The FabA-like domain protein from Prevotella amnii posed a problem of matching shapes across a chemically mixed surface. Its site combined aliphatic and aromatic side chains from helices, strands and loops with exposed backbone and charged groups, so a binder had to cover nonpolar surface while leaving the polar atoms with partners or with water.

The target sequence was: MQLKNNLYTIVEKSITEPPCSFTIALNKAHIIYQAHFPGEPITPGVCIVQIGKELLEEYLEDYFSIKLALEIVKVKNVKFISIISPIDASRVEYKIKKLDVLEDFLRVKAQIEVSASGELKCKMSLELRKQC

The starting design, a minibinder of 89 residues, was: MIKIIDQKLPDDIEIEELAIEKDKKKNKEYFVAFVKDKTKDSLLDKDDLFFATPVSKKPDKPNTYDVNIFRLNKDGEVVLVGKLKVKIE

Structure prediction before any mutation:
């Protein structure tokens, strides 16, 4: 599943050693917001996490020139601090705080903070593996 | 603590974890469901994305919620695939 260019688009990126960041724009017209929730669009927490995975894939391709498909092994220490609505904030920042690439890109660990309008919205620690 | 007290799901999926997302401004809570496909060796399905929506709070059972489980597939379709009954303790 790719949400890129469907639920969101990348509008800015800073491709450096962590800490580094992406700024995305959410598609408020996306069909998912009709279900979650009619008249009150709120980005589902699983989408917040999935976007993080997709941006890690983007980072690895841009920084290491390696095109990888990753899959989440564990969603540990995910804290949803406040909701992200596309009508309240048109831009969302994903900051990669730490990134550990292990076993020649077979496993990846990342710490990500998600912010909108200068407010921290989510903190997550992801463990991912190369998709076979 | 979130406890699943009943569920109606396809046999090939299970709820790996439920979490609560809180809207500080509206003092509302929303459920986040991480779903596992039992037929695959991965925690989350790469081809589909699952999400939870609360249906209603039971007026005679405090902290009990009916929750719909939807699937967003790669074709952009949103389909109801299951239901949970959840209690927050």
């Amino acid at each position: 599943m790719q949400l890129k260019n469907n639920l969101y688009t990348i509008v800015e990126k800073s491709i450096t050693e962590p800490p580094c960041s992406f700024t995305i724009a959410l598609n408020k017209a996306h069909i998912i917001y009709q279900a979650h929730f009619p008249g009150e669009p709120i980005t589902p927490g699983v989408c917040i996490v999935q976007i993080g995975k997709e941006l890690l894939e983007e980072y690895l391709e841009d920084y290491f020139s390696i095109k990888l498909a990753l899959e989440i092994v564990k969603v540990k220490n995910v804290k949803f601090i406040s909701i992200i609505s596309p009508i309240d904030a048109s831009r969302v920042e994903y900051k990669i705080k730490k990134l550990d690439v292990l076993e020649d890109f077979l496993r990846v660990k990342a710490q990500i903070e998600v912010s909108a309008s200068g407010e921290l919205k989510c903190k997550m620690s992801l463990e991912l593996r190369k998709q076979c | 603590m979130i406890k699943i007290i009943d569920q109606k799901l396809p046999d090939d999926i299970e709820i790996e974890e439920l979490a609560i997302e809180k809207d500080k401004k509206k003092n509302k809570e929303y459920f986040v469901a991480f779903v596992k496909d039992k037929t695959k060796d991965s925690l989350l399905d790469k081809d589909d994305l699952f999400f939870a929506t609360p249906v209603s709070k039971k007026p005679d059972k405090p902290n009990t919620y009916d929750v719909n489980i939807f699937r967003l597939n790669k074709d952009g379709e949103v389909v109801l695939v299951g239901k949970l009954k959840v209690k927050i303790e």

Every structure and binding outcome described here came from computational prediction, and none was measured.

In the starting model, the binder met the site mainly with its second, third and fourth strands. On strand 2, E21 lay against target F80 and I83. Strand 3 presented Y30, V32 and F34 to a largely nonpolar surface that included target F37, G45 and V46, while strand 4 placed L49 by target L3 and F51 by target H36. Binder K28 and D41 formed salt bridges with target E40 and R129, respectively. Each mutant was built on the best design so far, the incumbent, and judged against it.

With K22P/Y30F applied, predicted binding to the target was enhanced. On strand 2, K22 had only grazed the target stretch from F80 to I83, whereas the proline rested on target I81 and S82 and made a main-chain hydrogen bond with I83. Proline restricts the backbone and may have held it in a suitable shape for that pairing. On strand 3, F30 kept the tyrosine's contacts with target F37, I42 and I83. This comparison could not divide the credit, and both changes were carried forward.

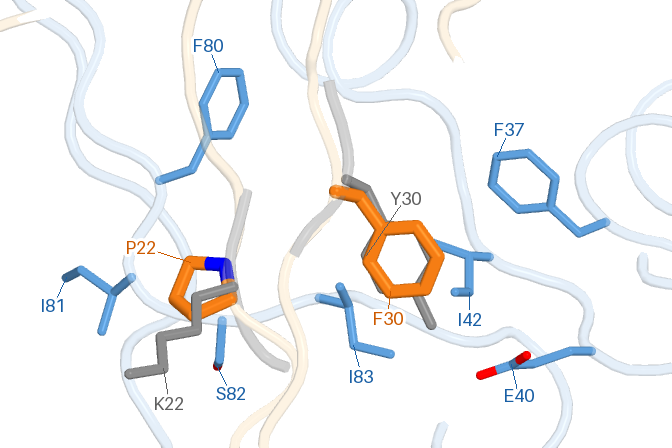
K22P/Y30F near target F37, E40, I42 and F80 to I83, with old side chains in gray, new ones in orange and target residues in blue. Each close-up shows one of several predicted models, with close polar atoms joined by dashes; some don't hold up in repeat predictions, and the text doesn't count them.

For A33F, the computed call was that binding went down. Position 33 lay on strand 3 between V32 and F34, and since side chains alternate along a strand, it probably faced away from the site. The ring skimmed target V46 just as alanine had. Meanwhile, strand 2 lost contacts with target F80, I81 and I83, which small gains elsewhere apparently did not offset. Alanine stayed.

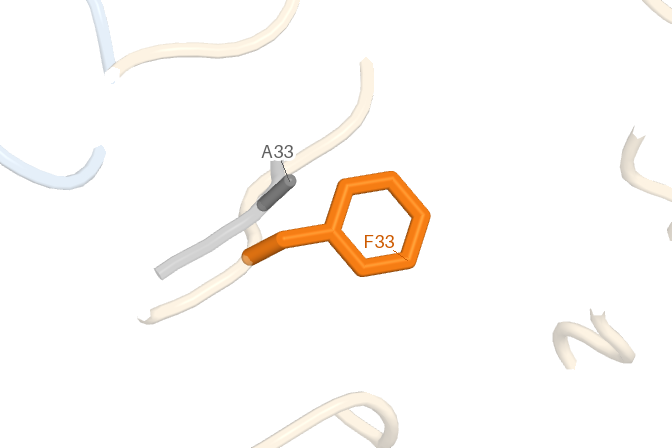
The A33F change, with no target residue close enough to be drawn.

The F30Y mutant seemed, in the prediction, to bind less strongly than the incumbent. Either ring lay against target F37, I42 and I83, and binder K57 even gained a salt bridge to target E40, so the contacts did not explain the loss. A hydroxyl may have been costly to bury in those nonpolar surroundings. This reversion isolated a benefit of phenylalanine, at least with P22 present, and F30 was kept.

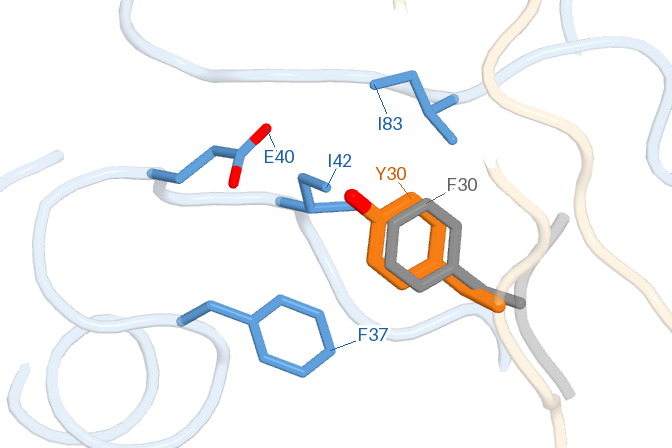
F30Y beside target F37, E40, I42 and I83.

Carrying E17K/F34L, the binder was severely impaired in predicted binding. E17 on strand 2 had only brushed target V75, but F34 had been seated among target V46, V49, V75 and F80. The mutant could not be placed reliably, leaving no new contacts to read. Losing the broad aromatic ring seemed the likelier cause, although the charge reversal was not excluded. Neither change was retained.

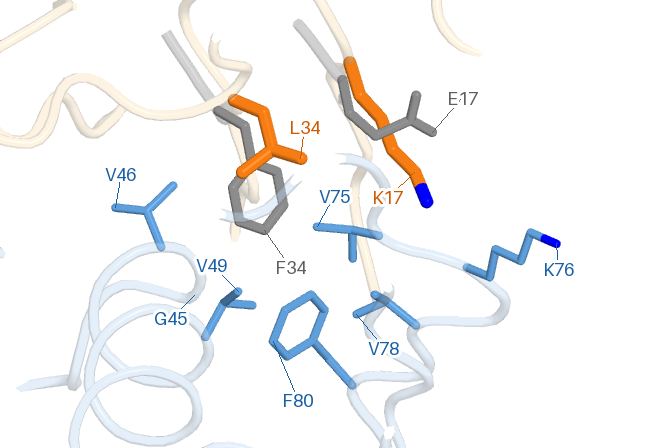
E17K/F34L with target V46, V49, V75, K76 and F80.

With K25R applied, modelled binding was reduced. The lysine, in a binder loop, had made marginal contact with target D88, while the arginine came close to the positive charge of target K121. The main-chain hydrogen bond between binder P22 and target I83 also disappeared. Repulsion may have unsettled the loop and its adjoining strand, and the incumbent stood.

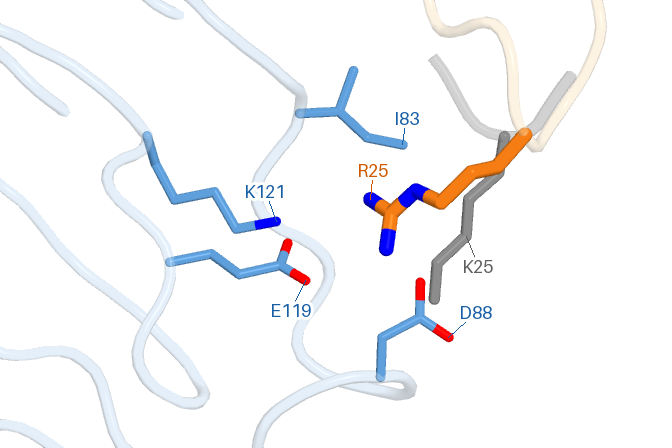
K25R near target I83, D88, E119 and K121.

The prediction for K24R/A33L was that binding fell. Loop residue K24 had rested on target I81 and S82, but arginine scarcely reached I81. L33, like the alanine before it, only skirted target V46. Strand 2 lost the same contacts as with A33F, which hinted that bulk at position 33 contributed, though either change could have been responsible. Both were dropped.

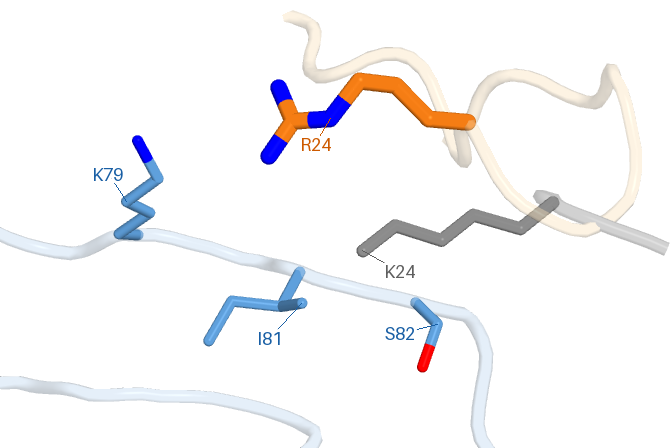
K24R beside target K79, I81 and S82.

It appeared from the model that E21R bound more weakly than the incumbent. The glutamate had lain across target F80 and I83; arginine kept only F80, and neighbouring binder P22 lost its hydrogen bond to target I83. The longer, oppositely charged side chain may have disturbed the fit of strand 2, and E21 remained.

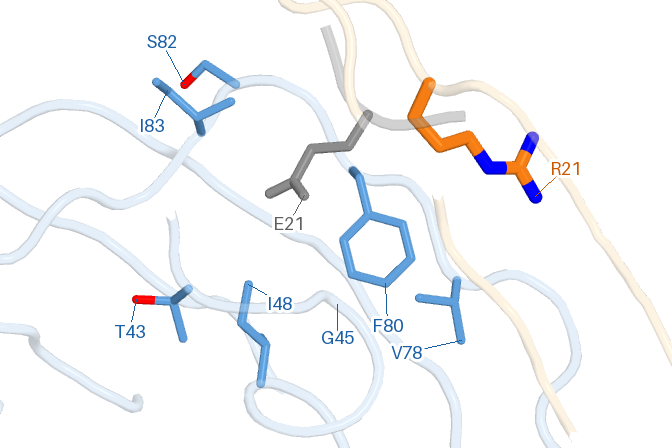
E21R among target T43, G45, F80, S82 and I83.

Bearing F34Y/K46L, the binder was predicted to be greatly impaired relative to the incumbent. No trustworthy bound arrangement emerged. Loop residue K46 had hardly touched target M1, so suspicion fell on position 34, where a hydroxyl would have needed room and a polar partner among target V46, V49, V75 and F80. The changes were not separated, and neither went forward.

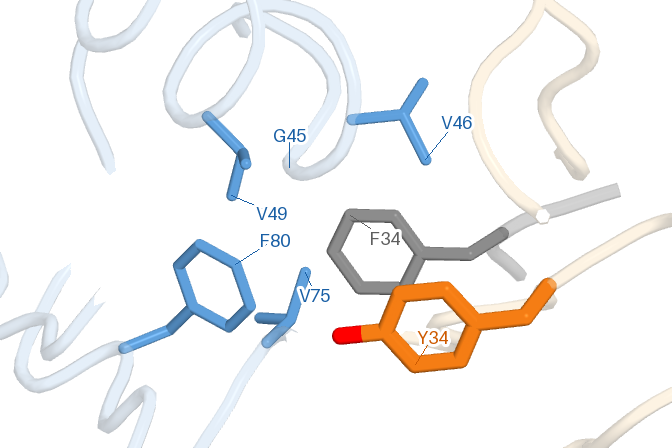
F34Y with target G45, V46, V49, V75 and F80.

With V32Q/L44E applied, expected binding was sharply reduced. V32 had covered target G45, V46 and F80, and L44, in a binder loop, had leaned on target Q50. The mutant's position was too uncertain to assign contacts. Both changes replaced hydrocarbon with polar groups, and burying an amide at position 32 looked especially costly, though that was an inference. The pair was discarded.

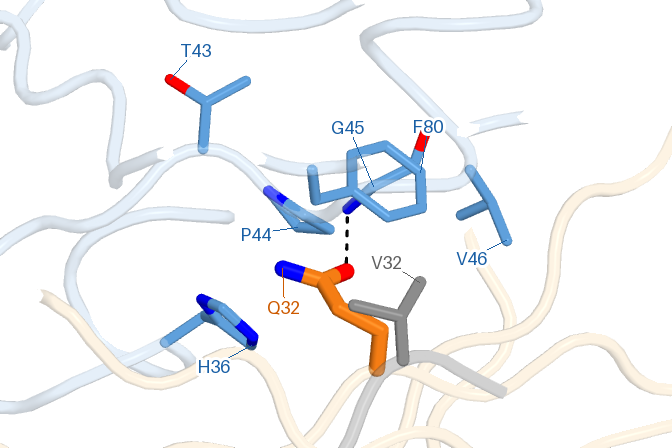
V32Q near target H36, P44, G45, V46 and F80.

For E21L/D23E, the call was a drop in predicted binding. On strand 2, L21 kept target F80 but lost I83. D23 had also contacted target I83, whereas E23 merely brushed I81 and S82. The mutant no longer set that acid near target E40, but any relief seemed outweighed by a looser strand, since binder P22 also lost its hydrogen bond. The incumbent was kept.

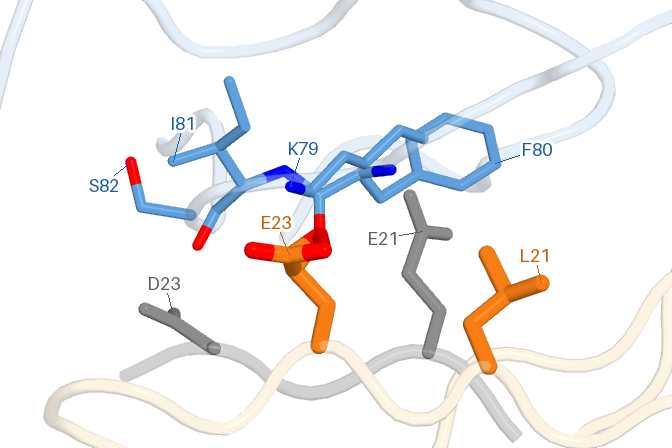
E21L/D23E by target K79, F80, I81 and S82, with the old binder laid onto the new pose.

Carrying V32L/K46I, the binder fared far worse than the incumbent in computed binding. L32 still met target G45 and F80 but traded V46 for P44. In the loop, I46 formed a main-chain hydrogen bond with target M1, which lysine had only grazed. Strand 2, however, lost packing at A19 and P22, along with the P22 hydrogen bond. The larger leucine may have propped the sheet away from the target, but it was never tested alone. Both changes were rejected.

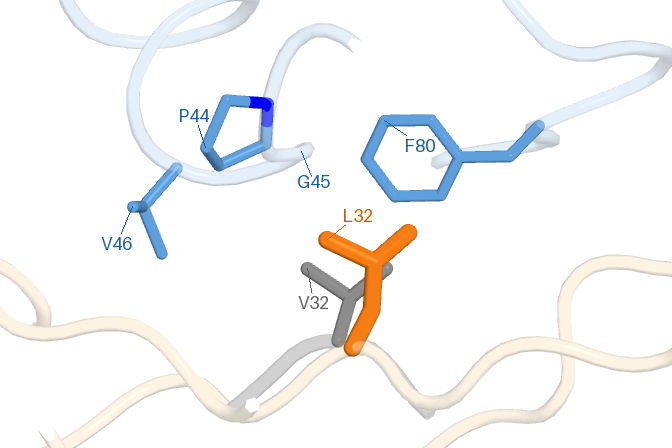
V32L against target P44, G45, V46 and F80.

With A19V in place, binding was predicted to weaken. Either side chain at this strand 2 position contacted target F80, but with valine, binder E21 and P22 lost their hold on target I83. The extra methyl groups perhaps prevented the strand from lying as close, and alanine was retained.

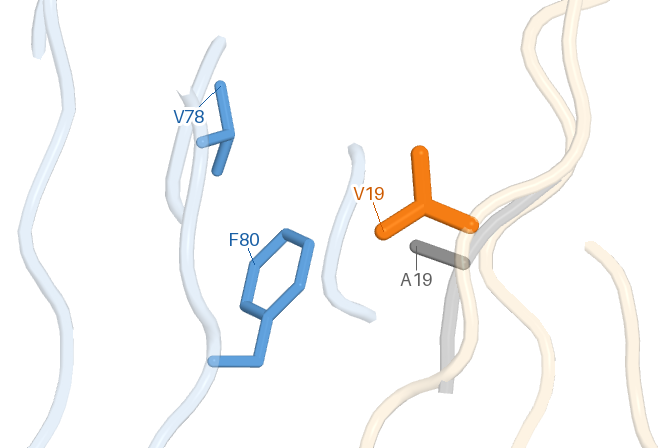
A19V beside target V78 and F80.

The computed verdict on K28R was that binding went up. Both residues formed a salt bridge from strand 3 to target E40, so the contacts alone did not account for the gain. Arginine's planar guanidinium can offer a carboxylate better hydrogen-bonding geometry, which was a plausible reason. This mutant became the incumbent.

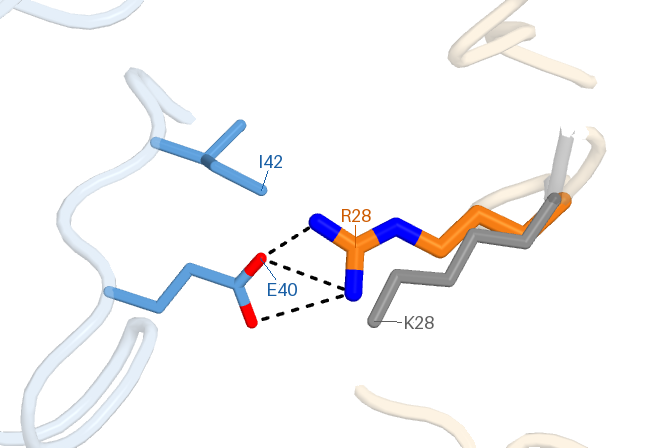
K28R with target E40 and I42.

The E17R mutant seemed, by prediction, to bind about as strongly as the incumbent. Glutamate had rested against target V75, and arginine instead hydrogen-bonded to that residue's backbone. Elsewhere, binder T53 gained a hydrogen bond to target A35, while binder D41 lost one to target R129. These and other exchanges apparently balanced out, and E17 stayed.

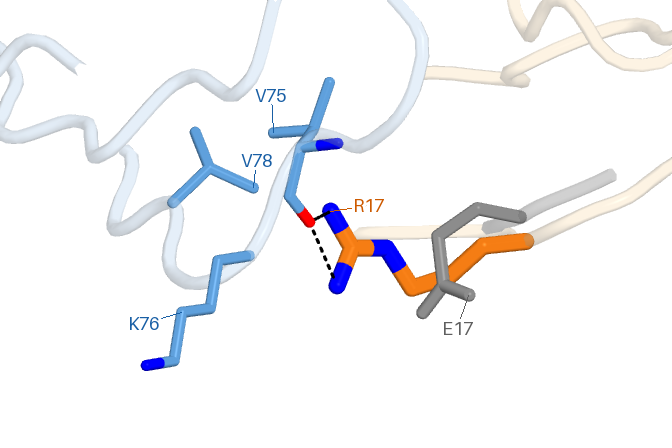
E17R near target V75, K76 and V78.

Bearing F34T/G76V, the binder was heavily impaired in modelled binding. Threonine made no lasting contact where the ring had spanned target V46, V49, V75 and F80. On strand 6, G76 had been just within reach of target I31, and valine now met target N6 and H30. The binder shifted, and strand 2 lost contacts with target V75, F80 and I83. Loss of the aromatic anchor, the new bulk at position 76, or both could have moved it. Neither change was kept.

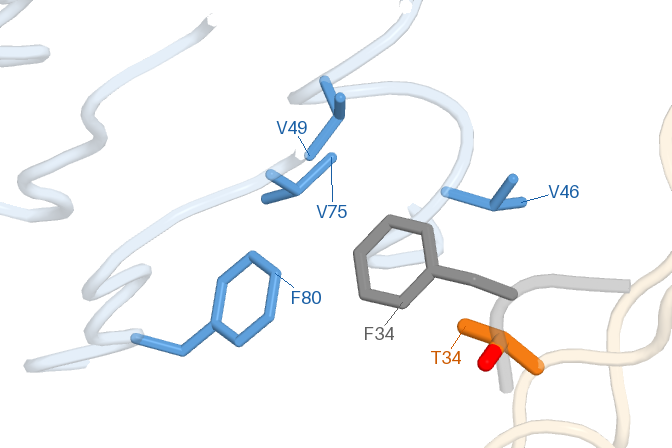
F34T with target V46, V49, V75 and F80.

With L49Q applied, predicted binding declined. The strand 4 leucine had touched target M1, V46 and C47, of which glutamine retained only V46. An amide was presumably a poor match for these aliphatic and sulfur-containing side chains, and the incumbent held.

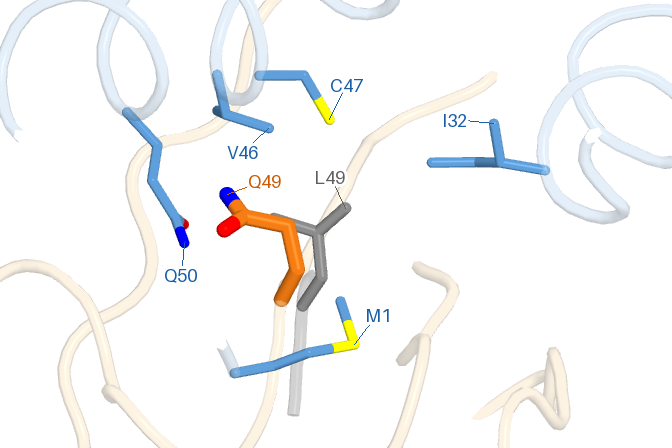
L49Q among target M1, I32, V46, C47 and Q50.

For P54Y, the computed call was that binding stayed flat. The proline on strand 4 had lain against target F37, while tyrosine found no consistent partner. That contact therefore seemed to contribute little, but the larger ring offered no advantage and was not adopted.

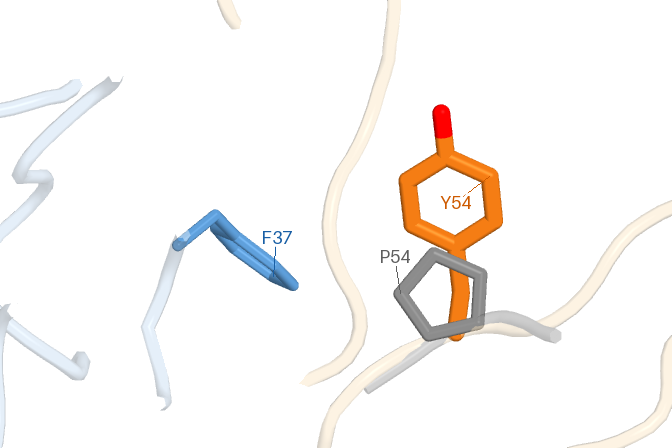
P54Y beside target F37.

It appeared from the prediction that L49I bound more strongly than the incumbent. Isoleucine kept target M1 and exchanged V46 and C47 for L3. Binder L44, K57 and F70 gained contacts with target I72, F37 and A35, respectively, although binder F30 lost target I83. Moving the branch point while staying nonpolar may have let the wider interface settle better. The change was carried forward.

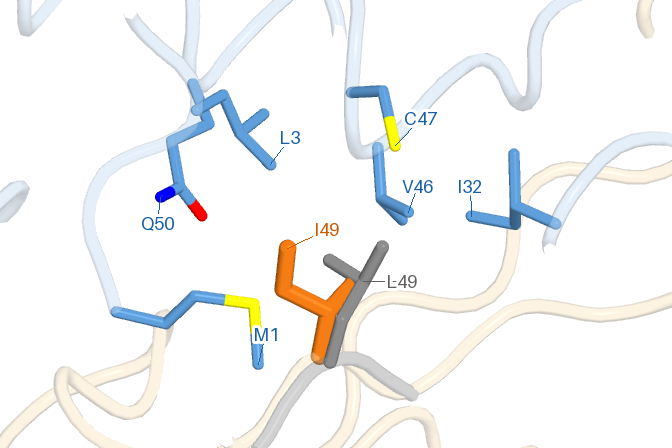
L49I among target M1, L3, V46, C47 and Q50.

Carrying L44M, the binder was essentially unchanged in predicted binding. The loop leucine had contacted target Q50 and I72, whereas the more flexible methionine held no stable contact. This suggested that the interface depended little on that packing, and leucine remained.

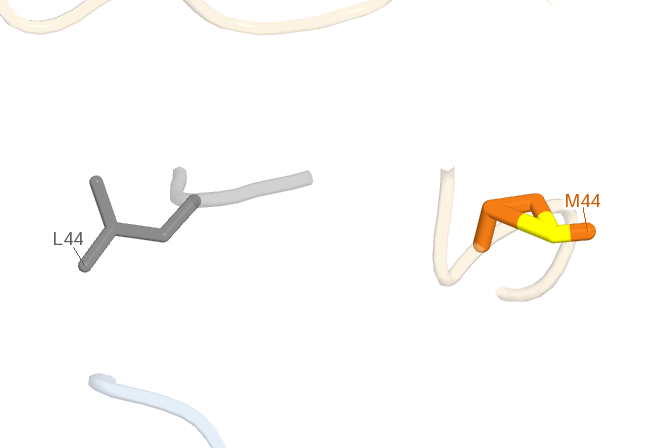
L44M with the old binder laid onto the new pose and no target residue close enough to be drawn.

The best design overall carried K22P/K28R/Y30F/L49I. It was predicted to bind far better than the starting design, and its interface was modelled with confidence.

Its sequence was: MIKIIDQKLPDDIEIEELAIEPDKKKNREFFVAFVKDKTKDSLLDKDDIFFATPVSKKPDKPNTYDVNIFRLNKDGEVVLVGKLKVKIE

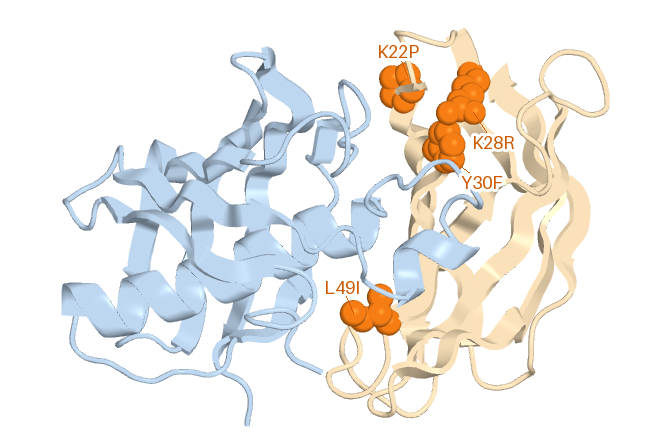
The whole final complex, with the target in pale blue, the binder in pale orange and the side chains that differ from the start as orange spheres.

Taken together, the predictions favored a closely fitted nonpolar face on the binder's sheet. That meant phenylalanine at position 34 against target V46, V49, V75 and F80, and valine at 32 over target G45 and V46. Every mutant that altered either fared far worse, although each also carried a second change. Position 30 did better with phenylalanine than tyrosine beside target F37 and I42, and position 49 did best with isoleucine near target M1 and L3. Binder F51 covered target I32, A35 and H36 but was never varied.

Around that face, the predictions favored keeping strand 2 close to target F80 through I83, with a small A19, the original E21 and a P22 whose backbone paired with target I83. They also preferred arginine at position 28 opposite target E40. Binder positions 17, 44 and 54 each tolerated the change tested there alone. The things to avoid, by these models, were extra bulk at binder positions 19, 33 and probably 32, arginine at 25 near target K121, and polar groups on the nonpolar face.